# Fitting an antibody to a methionine-rich site on a thioredoxin-like protein

How does an antibody grip a surface where flexible, oily methionines and isoleucines lie among small polar side chains and exposed backbone? It must cover the nonpolar groups without stranding the polar ones. That is the problem posed by this site on a thioredoxin-like fold domain-containing protein from Pseudomonadota.

Target sequence: MIGVKVLGTGCANCKTTQKLIEDVTSENGIAIELEKIEDMTKIMSYGIMSTPGVIVDGKIAHAGGIPDKKTILSWFKSSCCPSDDHCC

The binder is an antibody Fv, starting from: VH: QVQLQQSGPRLVRPSQTLSLTCAISGDSISTAYVAWSWIRQSPSRGLEWLGRTYVGNIWYNDYAVSVKSRITVNPDTSRNQFTLQLNSVTPEDTALYYCARIDFSPEPRNIWGQGTLVTVSS VL: QSALTQPASVSGSPGQSITISCTGTSSDIGGSDYVSWYQQHPDKAPKVLLYEVNKLSSGVSSRFSGSKSGNTASLTISGLQAEDQADYHCSSLTEDMRWVFGGGTKLTVL

This is the structural model for those sequences.
Amino acid sequence: MIGVKVLGTGCANCKTTQKLIEDVTSENGIAIELEKIEDMTKIMSYGIMSTPGVIVDGKIAHAGGIPDKKTILSWFKSSCCPSDDHCC
Amino acid sequence: QVQLQQSGPRLVRPSQTLSLTCAISGDSISTAYVAWSWIRQSPSRGLEWLGRTYVGNIWYNDYAVSVKSRITVNPDTSRNQFTLQLNSVTPEDTALYYCARIDFSPEPRNIWGQGTLVTVSS
Amino acid sequence: QSALTQPASVSGSPGQSITISCTGTSSDIGGSDYVSWYQQHPDKAPKVLLYEVNKLSSGVSSRFSGSKSGNTASLTISGLQAEDQADYHCSSLTEDMRWVFGGGTKLTVL
Repeated sequence: MIGVKVLGTGCANCKTTQKLIEDVTSENGIAIELEKIEDMTKIMSYGIMSTPGVIVDGKIAHAGGIPDKKTILSWFKSSCCPSDDHCC
Repeated sequence: QVQLQQSGPRLVRPSQTLSLTCAISGDSISTAYVAWSWIRQSPSRGLEWLGRTYVGNIWYNDYAVSVKSRITVNPDTSRNQFTLQLNSVTPEDTALYYCARIDFSPEPRNIWGQGTLVTVSS
Repeated sequence: QSALTQPASVSGSPGQSITISCTGTSSDIGGSDYVSWYQQHPDKAPKVLLYEVNKLSSGVSSRFSGSKSGNTASLTISGLQAEDQADYHCSSLTEDMRWVFGGGTKLTVL
């Protein structure tokens, strides 16, 4: 279960980003636990001032604008081969 | 005491690039919760936010839609300053330009530079 | 992108209270507590009066107060003084964390 935080005040772009994340992860069999963070001070505490922001497993994956599905999928390709430093 | 000191040319020809610098003293450009910002003021448009730079895991930039295709805001950590570059200027870009420290911490310290009047004309 | 709407001018007599409105949308005023008010005298840089809707900047008189309801923020000046004659600007953070400003209000003290 991968932790995903969507940072934003509930704006249209934030809702769209959340839906895209849910669609991409569902389409690819990726189990996630999604949390919405809407408090501005808490959003800033992650080091993001551009929304929608996305945190995946505690790391900033995205800040500002709506990410495309290819970008979203790239956040979950953490199974890169350890012996190949070009895998990621 | 945090201070922002602006510098740059006051006259720019049409089609050229407007470049301004904002030097920071009493604070670090890498300070958390702070967006290093540019705002301009003209009689026809009033106050207008142009854009910002800030650091999270990397340096991020955000720009107003109206200037997005022409603007760059760059941090310079070694000199503790940030710059505005606005390409392809027209007389409509004539304005008083401010840099600003916009603070989103729980106890914000919002600081504005002194302002630089930039005239765009032949 | 969204312009905040302020009245172009307001006036009042010394000792009165006046209120300046700043109306936006749910995408700015309505969705954010990052609302600021600025005072600008002729040929001077804007000075922050209030930040985060109702918090006074250091050295600013408590005659200035702020509030918001729905999509409208308000600046109230009580005990109006001649020195309050100035332009007043509001600003708000939008939901995508960009700043927008109102068009400004000229306050005349009669």

Every structure and binding outcome here is computed rather than measured. Numbering runs sequentially along each chain, and binder residues are marked VH or VL. Each mutant is made from, and compared with, the working design, meaning the best so far.

## VH A35->F

VH A35, in CDR-H1, only grazes target M49. What is the predicted effect of phenylalanine on binding? Negative. The mutant cannot be placed reliably on the target, perhaps because this spot lacks room for a ring.

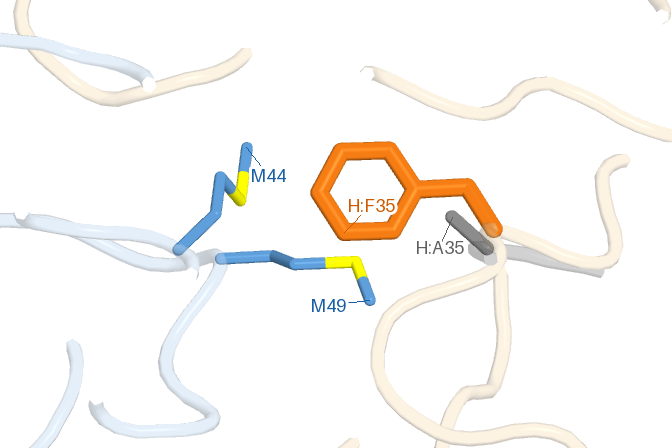
VH A35->F is overlaid on the earlier pose, with the old side chain gray, the new one orange, and target M44 and M49 blue. Here and below, any dashes link polar atoms that lie close in one sampled model; only those that persist from model to model count as bonds in the text.

## VH Y54->F

In CDR-H2, VH Y54 rests against target I48 and M49, and hydrogen-bonds to the backbone of M49 and S50 and to the S50 side chain. Would phenylalanine hurt binding? Yes, it is predicted to hurt. No dependable bound structure emerges. Since only the hydroxyl is removed, its hydrogen bonding probably matters.

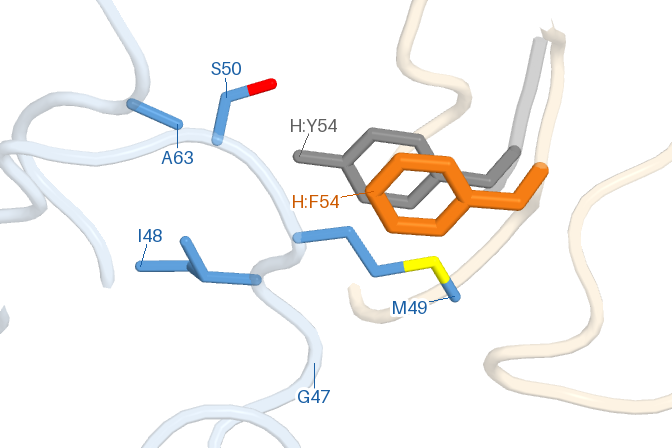
VH Y54->F is laid onto the earlier pose beside target I48, M49 and S50.

## VL Y34->N

VL Y34, in CDR-L1, leans on the target's helical M40. Is asparagine an upgrade? No, a large predicted downgrade. The binding geometry becomes uncertain, and a short polar amide is likely a poor partner for methionine.

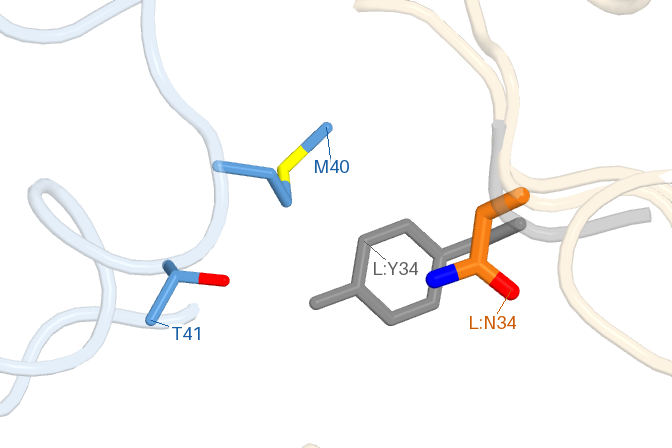
VL Y34->N appears on the earlier pose with target M40 and T41.

## VH N57->Y

VH N57, in CDR-H2, touches target I60 and hydrogen-bonds to its backbone. Does tyrosine reduce the predicted affinity? Yes, sharply. The complex is no longer well defined, possibly because the ring is too bulky to sit where the amide does.

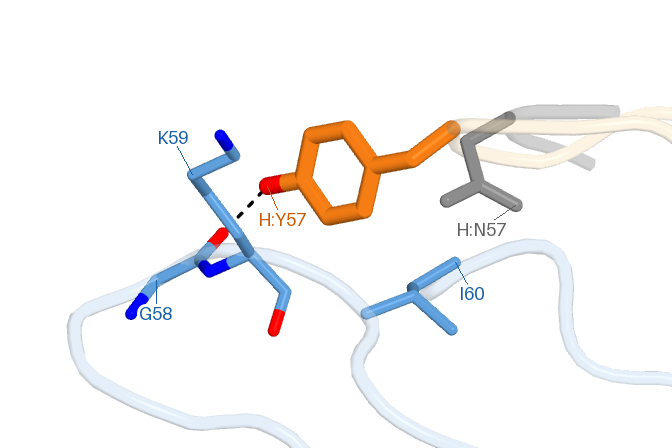
VH N57->Y is shown with target G58, K59 and I60.

## VL E95->D

VL E95, in CDR-L3, lies against target C11. Is aspartate a gain, a loss or a wash? A predicted loss. With no trustworthy structure to inspect, the likeliest cause is shorter reach, since the charge is unchanged.

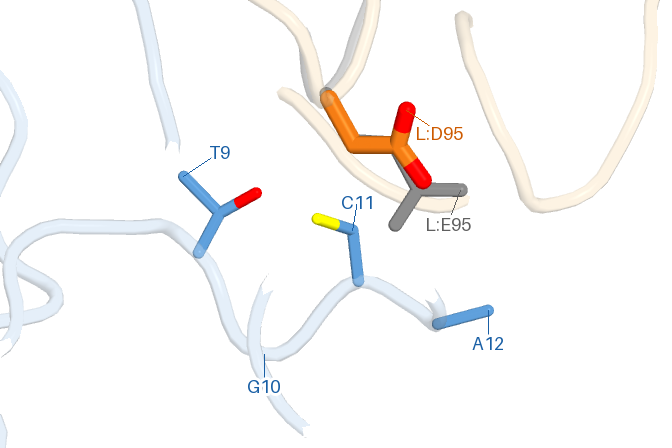
VL E95->D is overlaid on the earlier pose near target T9 and C11.

## VH Y33->T

VH Y33, in CDR-H1, covers target M44 and S45. If it becomes threonine, does binding suffer? Yes, it is expected to. The mutant's placement is doubtful, and threonine presumably cannot span this stretch of helix as a ring does.

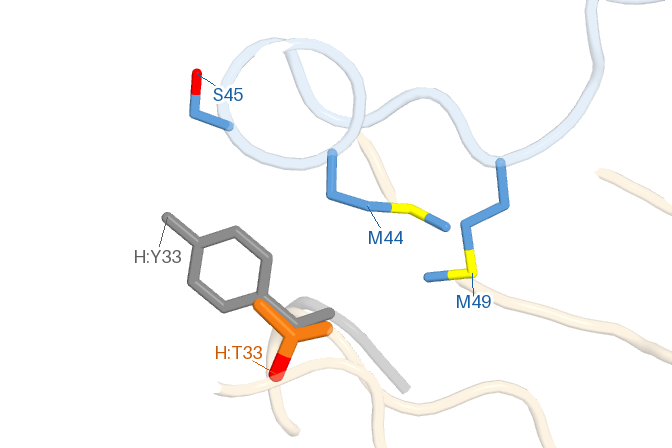
VH Y33->T sits on the earlier pose beside target M44, S45 and M49.

## VH F104->V

VH F104, in CDR-H3, presses against target M44 and M49. What is valine's effect on predicted binding? Strongly negative. No convincing complex forms. Aromatic rings pair well with methionine's polarizable sulfur, and valine probably gives up both that pairing and the reach.

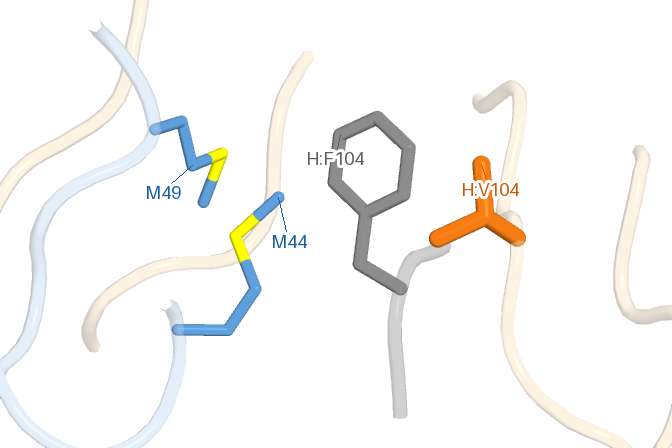
VH F104->V is laid onto the earlier pose with target M44 and M49.

## VH G56->H

VH G56, in CDR-H2, just brushes target G47. Would histidine hurt how the binder sticks? No, the prediction shows little effect, so the mutation is not kept.

The histidine settles against target G47 and I60, and VH Y33 gains a hydrogen bond to the target S45 backbone. However, VH Y54 loses its contact with target I48 and its bond to the S50 backbone, while VH N57 loses its bond to target I60. The gains and losses seem to cancel.

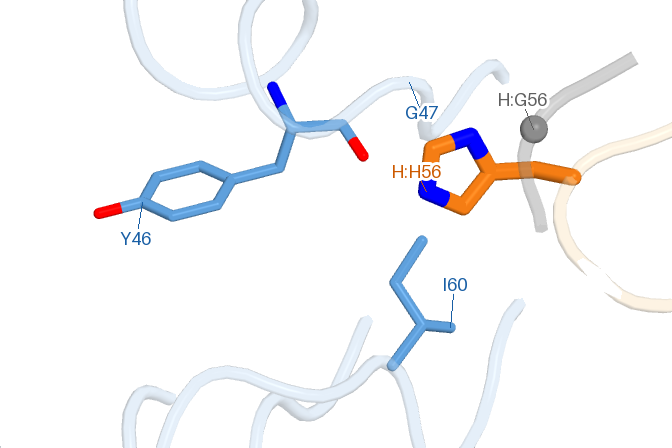
VH G56->H is shown with target Y46, G47 and I60.

## VH N57->L

VH N57 offers target I60 both close contact and a backbone hydrogen bond. Is leucine an upgrade? No, a predicted downgrade, with an unsettled binding mode. Leucine costs less than tyrosine, perhaps because it is nearer asparagine's size, though it lacks the flat, polar amide.

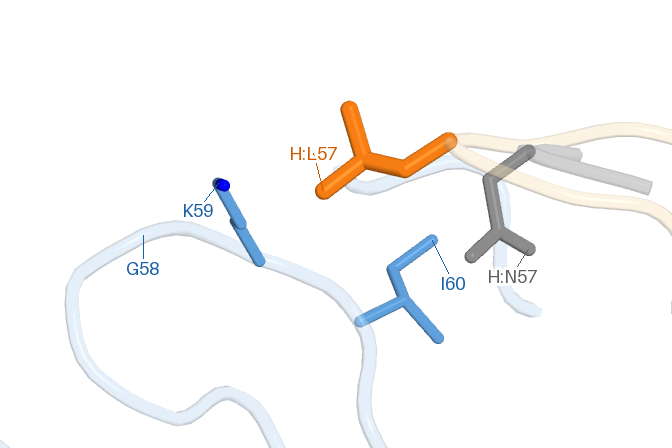
VH N57->L appears beside target G58, K59 and I60.

## VL D96->N

VL D96, in CDR-L3, makes only glancing contact with target T51. Does asparagine reduce the computed affinity? Yes, it does, and the mutant has no reliable placement. The swap removes a negative charge, but the contacts do not explain the result.

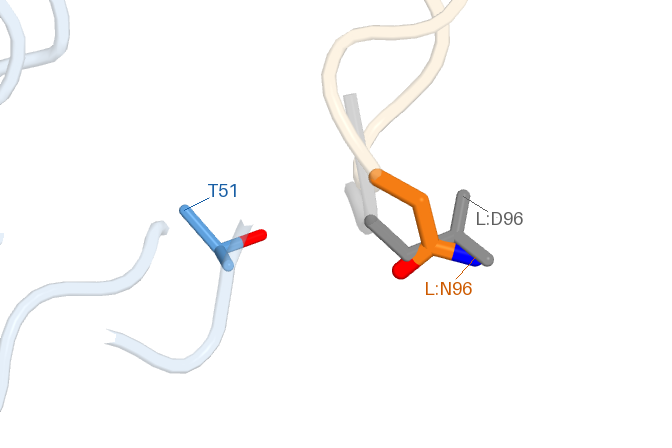
VL D96->N is shown next to target T51.

## VH N57->G

Glycine removes the side chain that VH N57 sets against target I60. Gain, loss or wash? A heavy predicted loss. The modelled complex is unreliable, plausibly because glycine both empties the space and loosens the loop.

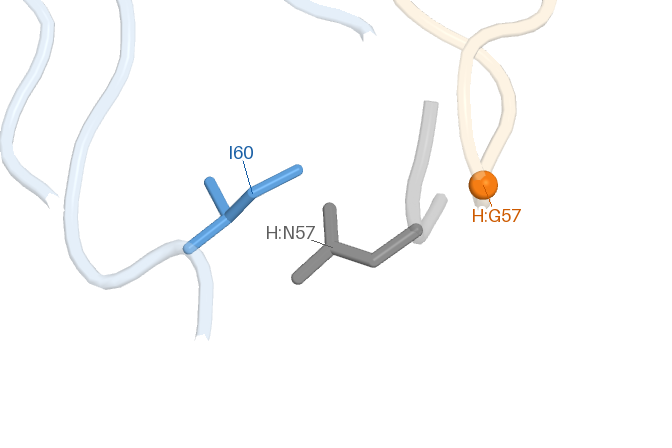
VH N57->G is overlaid on the earlier pose by target I60.

## VL Y34->V

VL Y34 meets target M40 with a large aromatic side chain. If it becomes valine, does binding suffer? No, predicted binding improves greatly, and this mutant becomes the working design.

Valine keeps the contact with target M40. Elsewhere, VH Y33 gains a hydrogen bond to the target S45 backbone, and both VH Y33 and VH F104 reach target G47, although VL E95 leaves target C11. Given asparagine's result, smallness alone is not enough. A compact nonpolar group may suit the methionine while letting VH seat more closely.

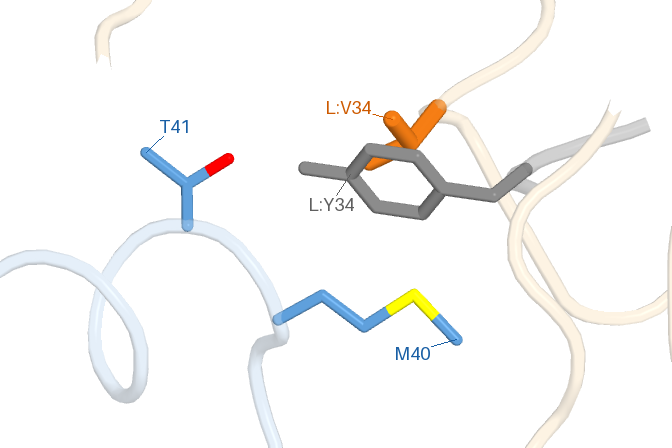
VL Y34->V is shown with target M40 and T41.

## VH Y60->L

VH Y60, in CDR-H2, lies over A63 on a target strand. What does leucine do to predicted binding? The effect is strongly negative. The mutant finds no clear way to bind, suggesting that nonpolar character alone cannot replace tyrosine.

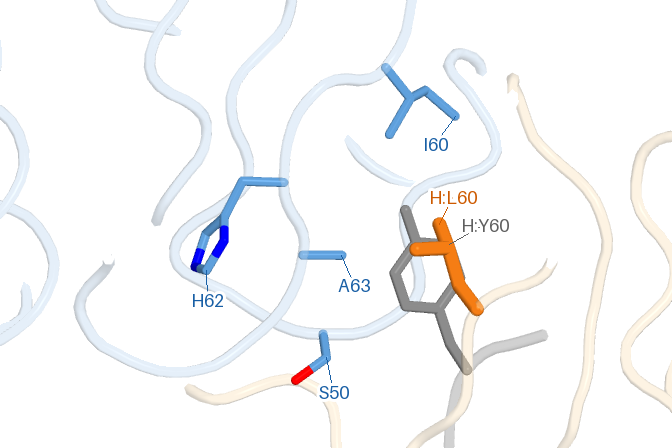
VH Y60->L appears among target S50, I60, H62 and A63.

## VH R52->E

VH R52, in CDR-H2, now rests on target M49 as well as hydrogen-bonding to its backbone. Would glutamate hurt? Yes, it is predicted to hurt badly, leaving the complex ill defined. Arginine probably donates to a backbone carbonyl, which a shorter, negatively charged side chain cannot do.

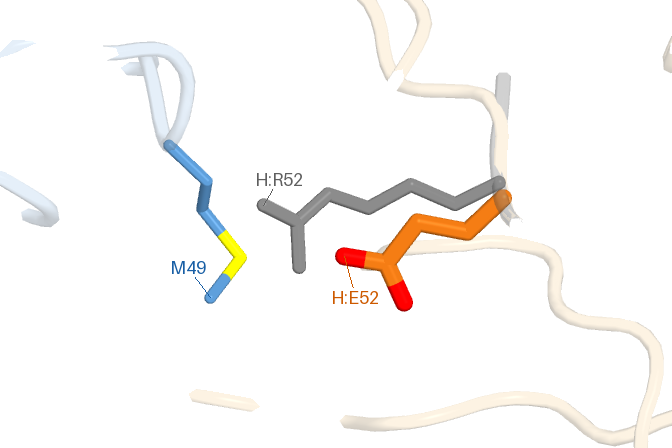
VH R52->E is laid onto the earlier pose beside target M49.

## VL L93->V

In the working design, VL L93 of CDR-L3 nestles against target M40 and M49. Is valine an upgrade? No, a steep predicted downgrade. Its contacts cannot be assigned with confidence, but valine may be too short to bridge these methionines.

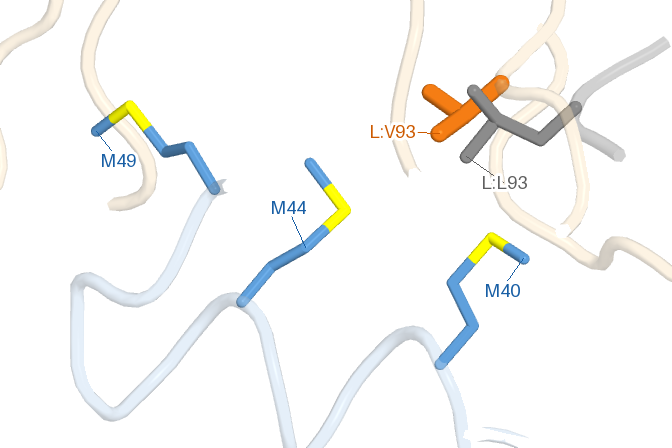
VL L93->V is shown with target M40, M44 and M49.

## VL L93->W

Tryptophan puts a double ring where VL L93 meets target M40 and M49. Does it reduce the expected affinity? Yes, greatly, and no credible bound arrangement results. With smaller and larger replacements both faring poorly, the space appears closely matched to leucine.

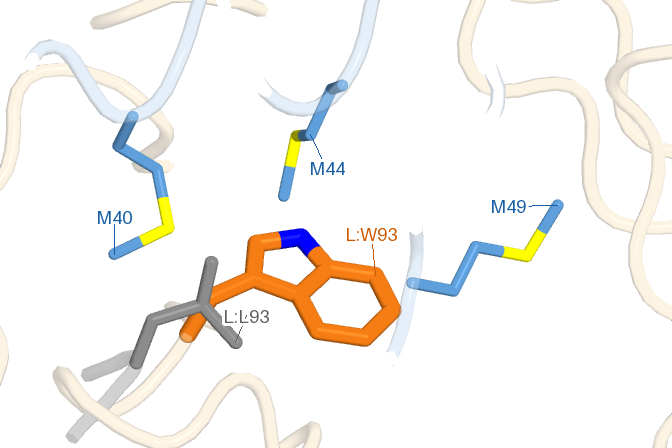
VL L93->W appears beside target M40, M44 and M49.

## VH Y60->V

VH Y60 covers target A63. Is valine a gain, a loss or a wash? A large predicted loss. Valine still touches target A63 and VH Y33 picks up target Y46, but VH D62, in the framework, no longer nestles against target S50. These shifts hardly explain so large a drop, though the leucine result also suggests that tyrosine's ring or hydroxyl matters.

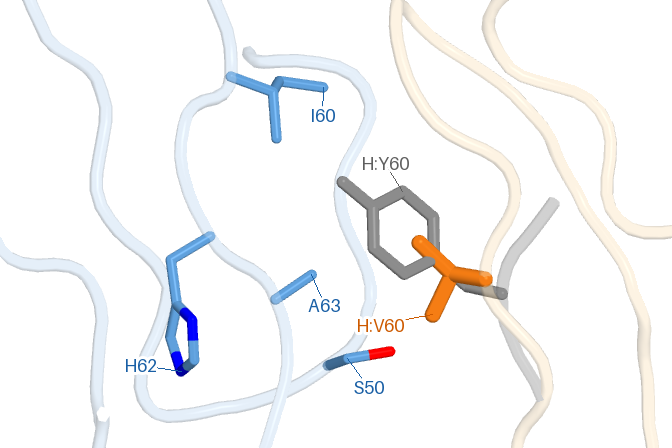
VH Y60->V is shown among target S50, I60, H62 and A63.

## VH G56->A

VH G56 now skims target G47 and I60. If it becomes alanine, does binding suffer? No, it is predicted to improve, and the mutation joins the working design.

Alanine touches target G47, I48 and I60 only lightly. VL E95 regains target C11, while VH N57 loses its hydrogen bond to the target I60 backbone. The contacts give no clear explanation. A methyl group may steady the loop without disturbing VH Y54 as histidine does, although histidine is tested without VL V34.

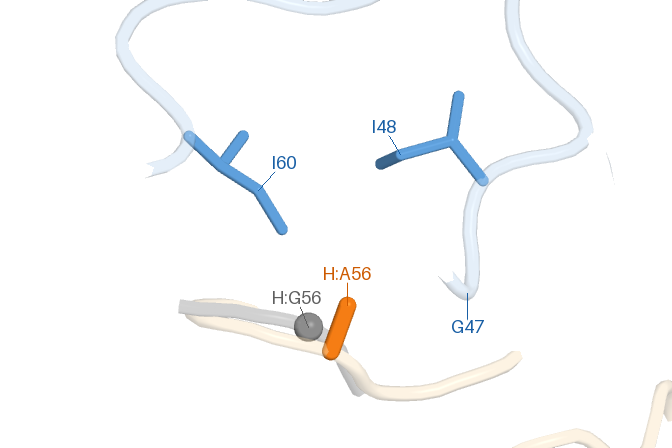
VH G56->A is shown with target G47, I48 and I60.

## VL Y34->V with VH G56->A

The best design of the series carries these two mutations. Its predicted binding is far better than that of the start, and its interface is modelled with confidence.

Its sequence is: VH: QVQLQQSGPRLVRPSQTLSLTCAISGDSISTAYVAWSWIRQSPSRGLEWLGRTYVANIWYNDYAVSVKSRITVNPDTSRNQFTLQLNSVTPEDTALYYCARIDFSPEPRNIWGQGTLVTVSS VL: QSALTQPASVSGSPGQSITISCTGTSSDIGGSDVVSWYQQHPDKAPKVLLYEVNKLSSGVSSRFSGSKSGNTASLTISGLQAEDQADYHCSSLTEDMRWVFGGGTKLTVL

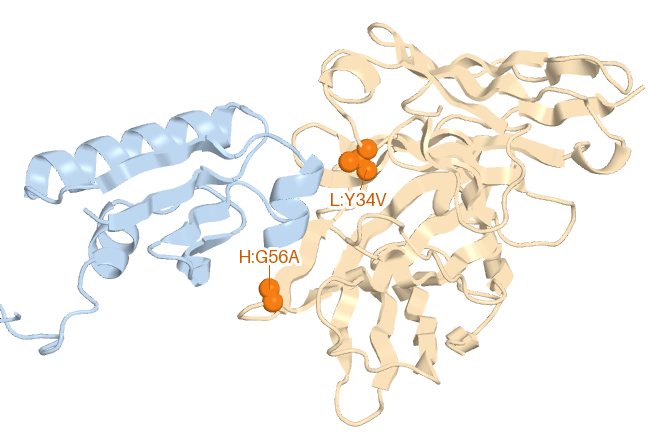
The whole complex shows the target in pale blue and the binder in pale orange, with VL V34 and VH A56 as orange spheres.

## What this target wants from a binder

The predictions favor closely fitted nonpolar cover for the target's methionines: aromatic VH F104 on M44 and M49, medium-sized VL L93 across M40 and M49, and compact VL V34 on M40. VL M97 adds contact with target I43, M49 and T51, though no mutant tests it.

They also favor hydrogen-bond partners for the target's M49 and S50 loop, supplied by VH R52, VH Y54 with its hydroxyl, and the untested VH D62. Around this core, the preferred residues are tyrosines at VH 33 and VH 60, against target S45 and A63 respectively, alanine at VH 56, and asparagine at VH 57. The asparagine's fit against target I60 seems to matter more than its hydrogen bond, which the best design lacks. VL E95 and VL D96 both rank above their close chemical relatives.

The changes to avoid, as computed, are trimming the VH interface aromatics, reversing the charge at VH 52, resizing VL 93 or VH 57, putting a ring at VH 35, and facing target M40 with a polar amide.